The target is a cytidylate kinase from Thermoprotei, possibly a single domain of the protein, and the binder is a 66-residue minibinder.

Target sequence: MERGRGPVIAVSGSPGSGKTTYARYLSEKLGLRFISGGKVFRELAREKGLSLIELNKLASVDPRIDIELERKLLDEAMKGNVVIESHLAGWTLRGVADVLIYVKASLKSRLERISKRENRLIDDVLMETSWREAIEANRFLSLYAIDITDLTHFDIVLDTTYLSEEEAKELLFSLTRAILKKRLMTS

Starting binder: MTEEQKKYVKGFPEVLDATLEILDKHGEKYLPAIAKKAAELAEKQKNGMPAEDVMEKLAEFLKSLL

A model of the two together, with the target as the first chain:
Amino acid sequence: MERGRGPVIAVSGSPGSGKTTYARYLSEKLGLRFISGGKVFRELAREKGLSLIELNKLASVDPRIDIELERKLLDEAMKGNVVIESHLAGWTLRGVADVLIYVKASLKSRLERISKRENRLIDDVLMETSWREAIEANRFLSLYAIDITDLTHFDIVLDTTYLSEEEAKELLFSLTRAILKKRLMTS
Amino acid sequence: MTEEQKKYVKGFPEVLDATLEILDKHGEKYLPAIAKKAAELAEKQKNGMPAEDVMEKLAEFLKSLL
Repeated sequence: MERGRGPVIAVSGSPGSGKTTYARYLSEKLGLRFISGGKVFRELAREKGLSLIELNKLASVDPRIDIELERKLLDEAMKGNVVIESHLAGWTLRGVADVLIYVKASLKSRLERISKRENRLIDDVLMETSWREAIEANRFLSLYAIDITDLTHFDIVLDTTYLSEEEAKELLFSLTRAILKKRLMTS
Repeated sequence: MTEEQKKYVKGFPEVLDATLEILDKHGEKYLPAIAKKAAELAEKQKNGMPAEDVMEKLAEFLKSLL
């Protein structure tokens, strides 16, 4: 299997960390395709003839759904010239991506952002987020031998708790551009 | 790509594909065995085994269950 031409950037982070905003920004600044886990999940639902609600329910009990999602994201990354954003891309695209980015923020910050964005009570967001993260962590360890609490292989780990959106964007673009320049071989 | 990157890119898709095929053929019968092997390899990774070798060995194990 050969990877296509052009840079591949993987952006991961906890829910509410801002990872989608930053990944989209990078794709725009670098002129790359943008693929999110959410977009691929919606495409998978359409392929199976299910609503998003139905697919989410199925994924909670059937490990095939998440495996198919990860396979589709990997296939898109193999085409090159792309920013892939998902909770798990930093691990699943290890070896494919030219730059691996993890975006984090404090739990309090993340819950507040999700609560506001989805117009939901913070306690409900906490319960759902914790449950979903635990399921994903267990599945990754049990099926792939991947410990998603281990961030040591990431090229960039950015805590955005005390950064403005503009500050985080500028830092990520600067660092990403610098790493790409060295890794894609400039004379 | 480095040789390590090439090895990981070969191994991880094989893990995904083999796991799907095991689930299709055998349901959840082998999930406990897979989890045991995965835990062993994760421990070896903590002790210095490269991630690409972990993926290769996991893929080999999964294929033996097909």

The site spans target helices bearing P63, R64, I67, R71, L74, W91, T92 and S142 to Y144, along with loop residues including R94, G95 and A145. The binder's first helix supplies most of the starting contacts. All structures and effects described here are computational predictions, untested by experiment. Each mutant is made from and compared with the baseline, the best binder so far.

## Mutant 1

L20R with L23E is predicted to diminish binding greatly. Both first-helix leucines lie against target R64, with L20 also covering I67 and L23 covering P63. The new arginine only grazes I67, while the glutamate forms a salt bridge with R64 but approaches the like-charged target D62. This patch seems to suit nonpolar side chains.

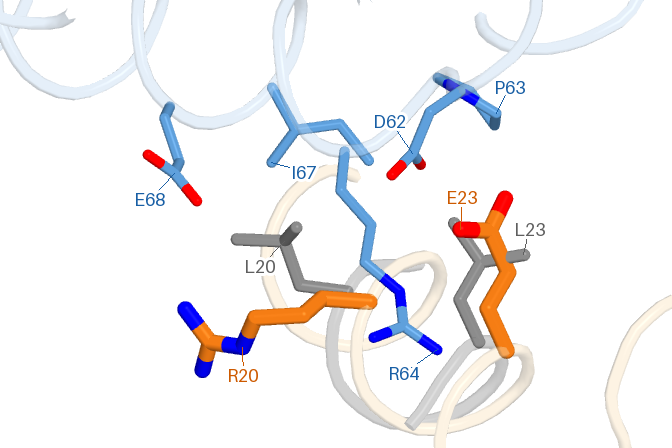
L20R and L23E near target D62, P63, R64 and I67, with old side chains gray, new ones orange and target residues blue. The close-ups each come from a single predicted structure, whose polar contacts are dashed; a bond that most other predictions lack is treated as absent in the text.

## Mutant 2

With Y8D and D17A, the modelled interaction gets much weaker. Binder Y8 normally hydrogen-bonds to the backbone of target W91 and rests on R94 and G95, while binder D17 pairs with target R71. The mutant has no reliable placement, and either loss could be responsible.

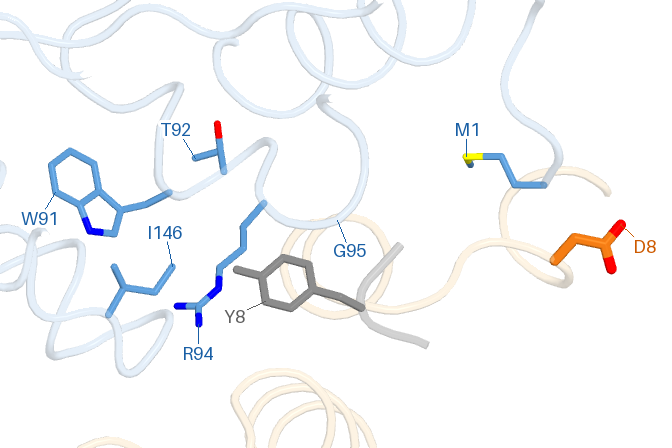
Y8D, overlaid on the baseline pose, near target W91, R94 and G95.

## Mutant 3

The Q5N and A38V mutant is predicted to bind far worse. Binder Q5 touches target G95, and A38, in the second helix, sits against target S142 and A145. Branched valine may crowd that spot, but with no dependable model of the complex the cause stays open.

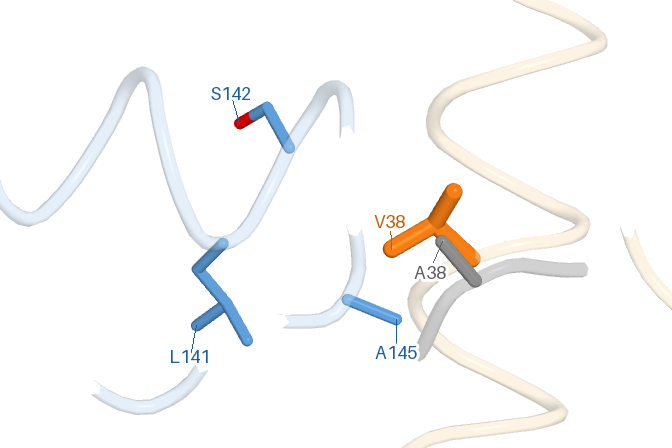
A38V beside target L141, S142 and A145.

## Mutant 4

Combining A42L and M55A weakens the modelled interaction. The leucine keeps alanine's contact with target A145 and adds L141, whereas shortening third-helix M55 removes a faint touch on target Y144 and I146. These contacts do not readily explain the decline.

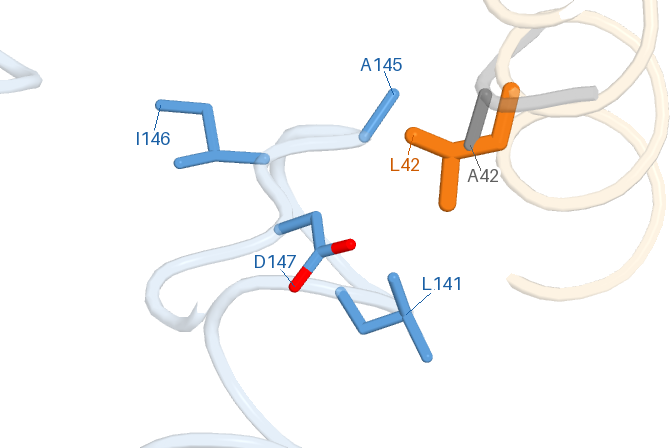
A42L near target L141 and A145.

## Mutant 5

L31K plus L58Y is predicted to diminish binding. The lysine loses a marginal contact with target L143. The tyrosine keeps leucine's contact with target Y144 and hydrogen-bonds to the L143 backbone, but binder V9, A35 and A42 each lose packing. The larger ring may nudge the helices out of place.

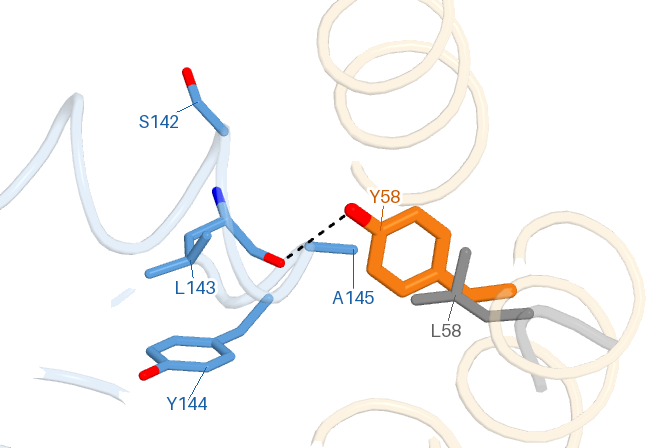
L58Y beside target L143, Y144 and A145.

## Mutant 6

V15H and L23A together make the modelled interaction much weaker. Binder V15 just brushes target L143 and Y144, while L23 covers target P63 and R64. No convincing pose emerges. Lost leucine packing is a plausible cause, as is the bulkier, more polar histidine.

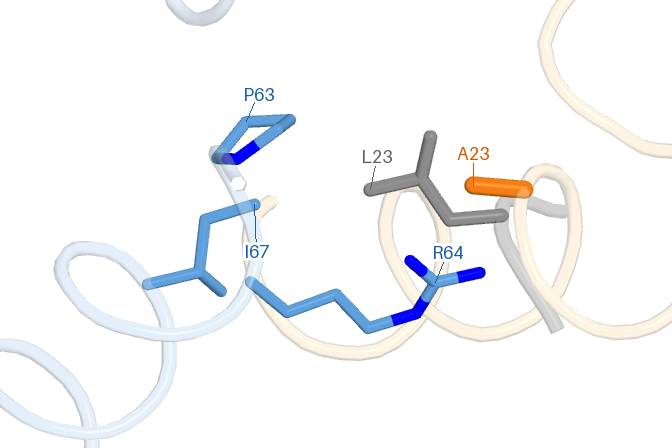
L23A, overlaid on the baseline pose, near target P63, R64 and I67.

## Mutant 7

L58Q alone is predicted to bind worse. Glutamine trades packing on target Y144 for a hydrogen bond to the L143 backbone, and binder A42 loses target A145. Tyrosine made the same bond with the same loss at A42, suggesting that leucine fits here with less disturbance.

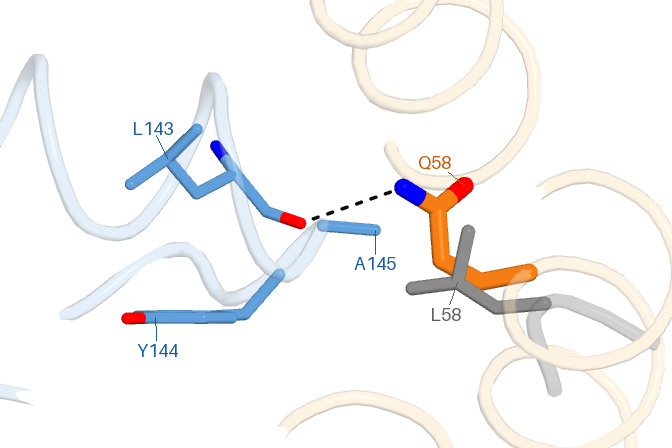
L58Q near target L143, Y144 and A145.

## Mutant 8

The modelled interaction weakens with Q5E and Y8E. Both glutamates merely skim target G95, and the tyrosine's contacts with target W91 and R94 disappear. Losing the ring and its hydrogen bond is the likelier cause, though the substitutions are not separated.

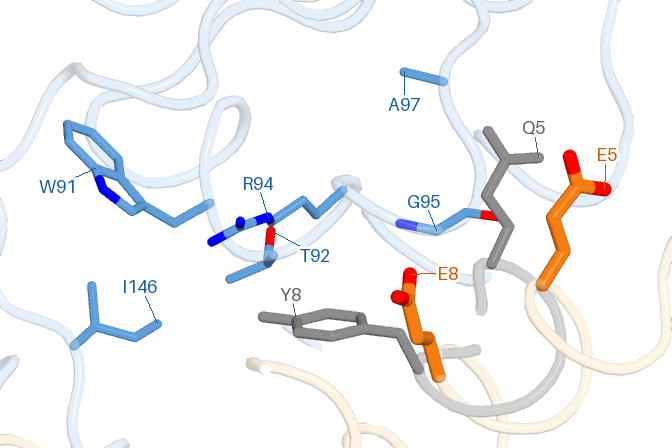
Q5E and Y8E near target W91, R94 and G95.

## Mutant 9

T19Q is predicted to boost binding greatly. Threonine, in the first helix, only leans on target I67. Glutamine preserves that contact and also hydrogen-bonds to the backbone of target L143, apparently being long enough to bridge two target helices. This mutant becomes the baseline.

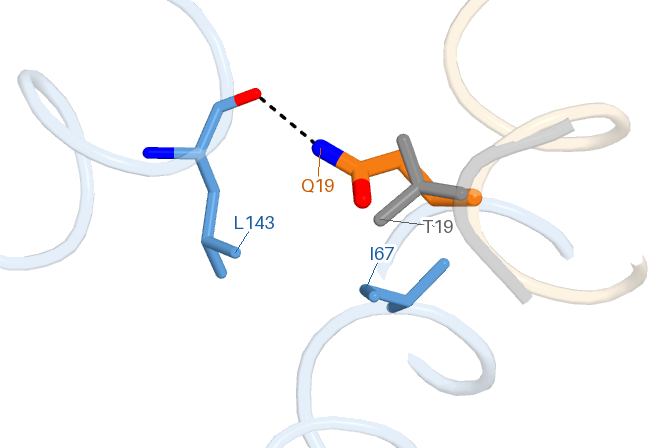
T19Q with target I67 and L143.

## Mutant 10

Y8P with Q19N is predicted to bind worse. Proline contacts target L74, M78 and V96 in place of W91 and R94, and binder V9 leaves target G95 and V96, implying a shifted helix. The shorter asparagine still bonds to target L143 but gives up I67.

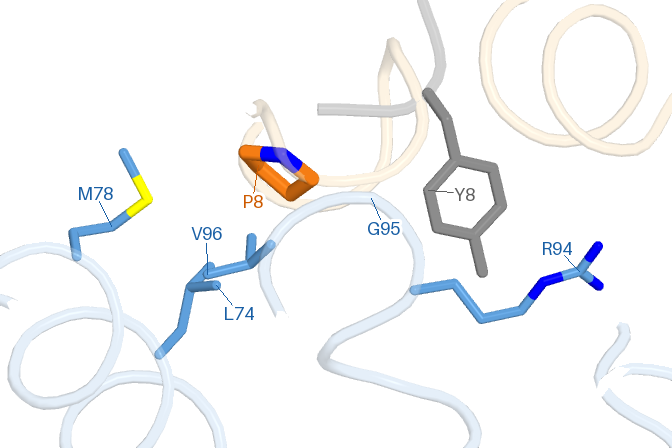
Y8P near target L74, M78 and V96, with the earlier binder overlaid on the new pose.

## Mutant 11

D24Y and L31R leave predicted binding essentially unchanged. The tyrosine forfeits the salt bridge to target R64 and finds no stable partner, while the arginine settles on target P63, which leucine only grazed. The bridge may be dispensable, or the effects may cancel. The baseline stays.

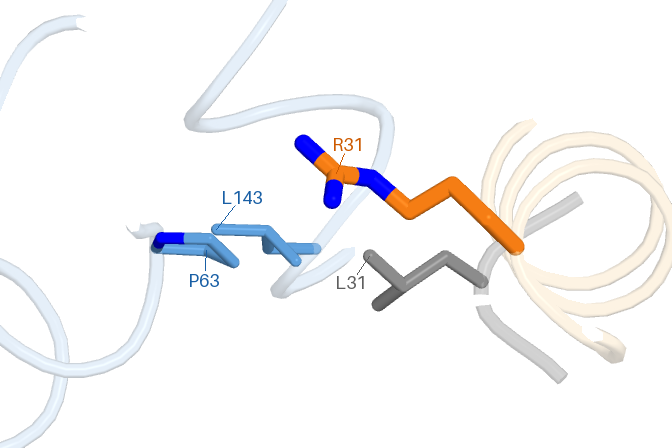
L31R near target P63 and L143.

## Mutant 12

On its own, L16F weakens the modelled interaction. Binder L16 nestles among target I67, E70, R71 and Y144. Phenylalanine also reaches L74 and T92, but binder Y8 loses its bond to target W91 and binder F12 moves from target Y144 to I146. The ring probably overfills the space.

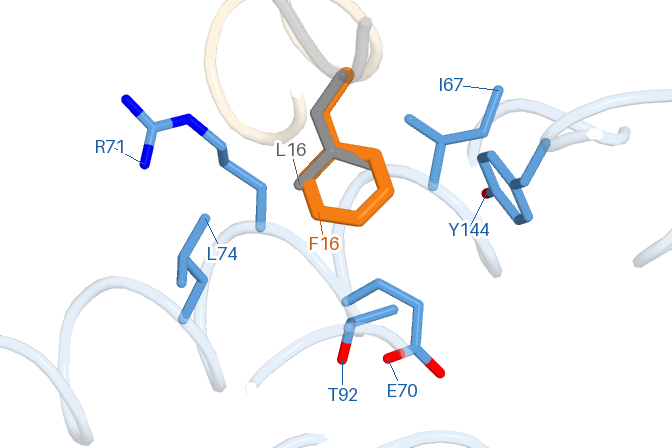
L16F among target I67, E70, R71, L74, T92 and Y144.

## Mutant 13

A large drop in binding is predicted for Q19D with A42Y. The short, charged aspartate loses both the packing on target I67 and the bond to L143. The tyrosine gains packing on target L141 and a hydrogen bond to D147, yet these apparently fail to compensate, and its bulk may itself be costly.

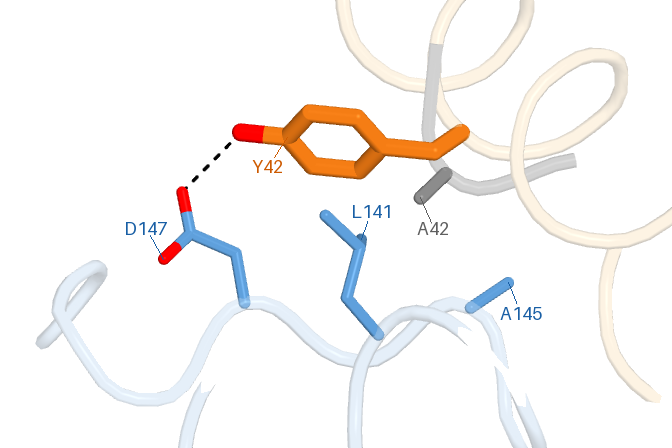
A42Y near target L141, A145 and D147.

## Mutant 14

With A35S and A39K in the second helix, the modelled interaction gets stronger. Serine retains alanine's packing on target S142 and adds a hydrogen bond to it. Lysine reaches target L141 and hydrogen-bonds to N138, where alanine had no lasting contact. Either could account for the gain, and both enter the baseline.

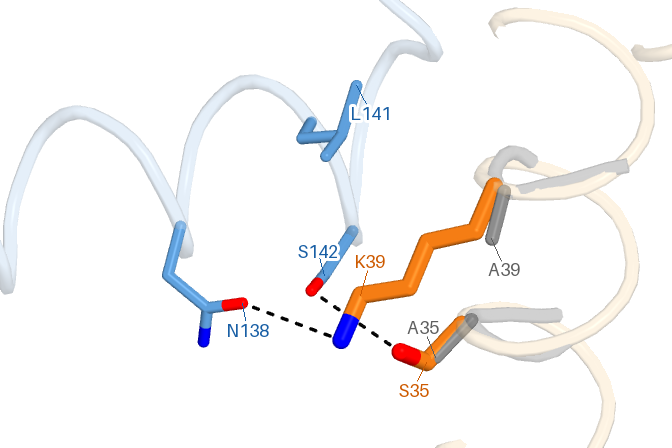
A35S and A39K with target N138, L141 and S142.

## Mutant 15

L31F makes little difference to predicted binding. Leucine now rests on target P63, and phenylalanine extends that contact to I67 and L143. The extra coverage brings no evident benefit, so the baseline keeps leucine.

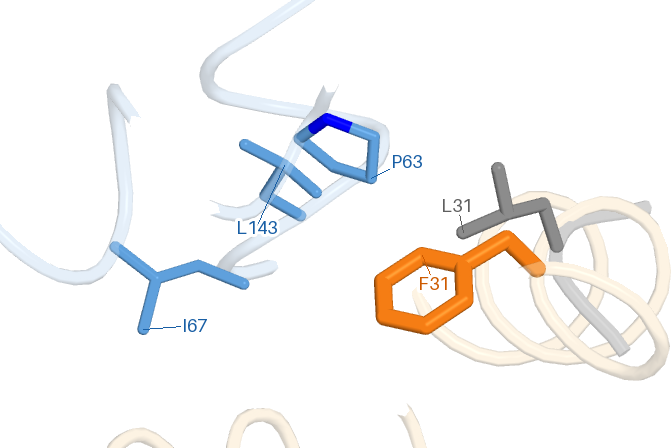
L31F near target P63, I67 and L143.

## Mutant 16

Q5E with P13A is predicted to boost binding. The glutamate sits on target G95 as glutamine did, while alanine touches target L74 more lightly than proline, so contacts do not explain the gain. Removing a proline may steady the first helix, though this is not isolated. Both substitutions are kept.

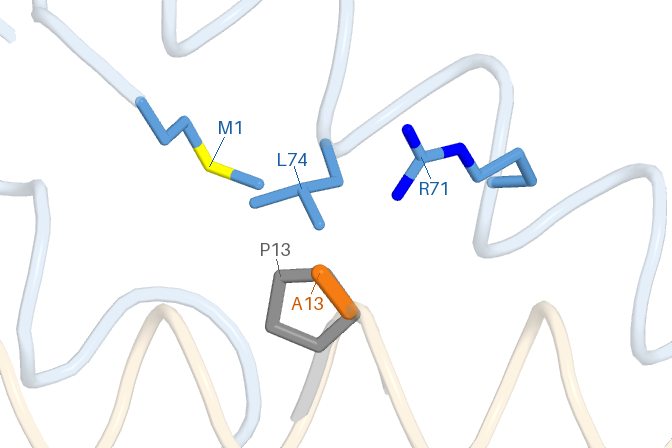
P13A near target M1, R71 and L74.

## The resulting design

The best design carries Q5E, P13A, T19Q, A35S and A39K. Its interface is confidently modelled, and it is predicted to bind far better than the starting binder.

Final binder: MTEEEKKYVKGFAEVLDAQLEILDKHGEKYLPAISKKAKELAEKQKNGMPAEDVMEKLAEFLKSLL

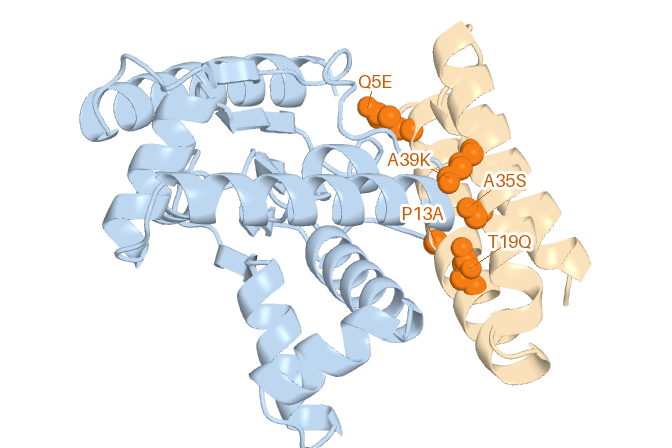
The final complex, with the target pale blue, the binder pale orange and the substituted side chains as orange spheres.

## What the predictions favor

The predictions favor a binder whose first helix carries the interface, with Y8 bonded to target W91, F12 against target T92 and Y144, and leucines at 16, 20 and 23 along the target helix from P63 to R71. The best-supported polar choice is glutamine at binder position 19, which both packs on target I67 and bonds to the L143 backbone. Binder D17 and D24 pair with target R71 and R64, though neither is shown to be essential.

On the second helix, the favored pattern is serine at 35 and lysine at 39, bonding to target S142 and N138, with alanines at 38 and 42. Binder position 31 appears tolerant, while 58 does best with leucine against target Y144.

The clearest substitutions to avoid are a ring at binder position 16 and glutamine at 58. Paired substitutions also argue against replacing Y8, placing charges at 20 and 23, shortening Q19 or enlarging A38 and A42. Overall, new contacts seem most useful when they leave the existing ones in place.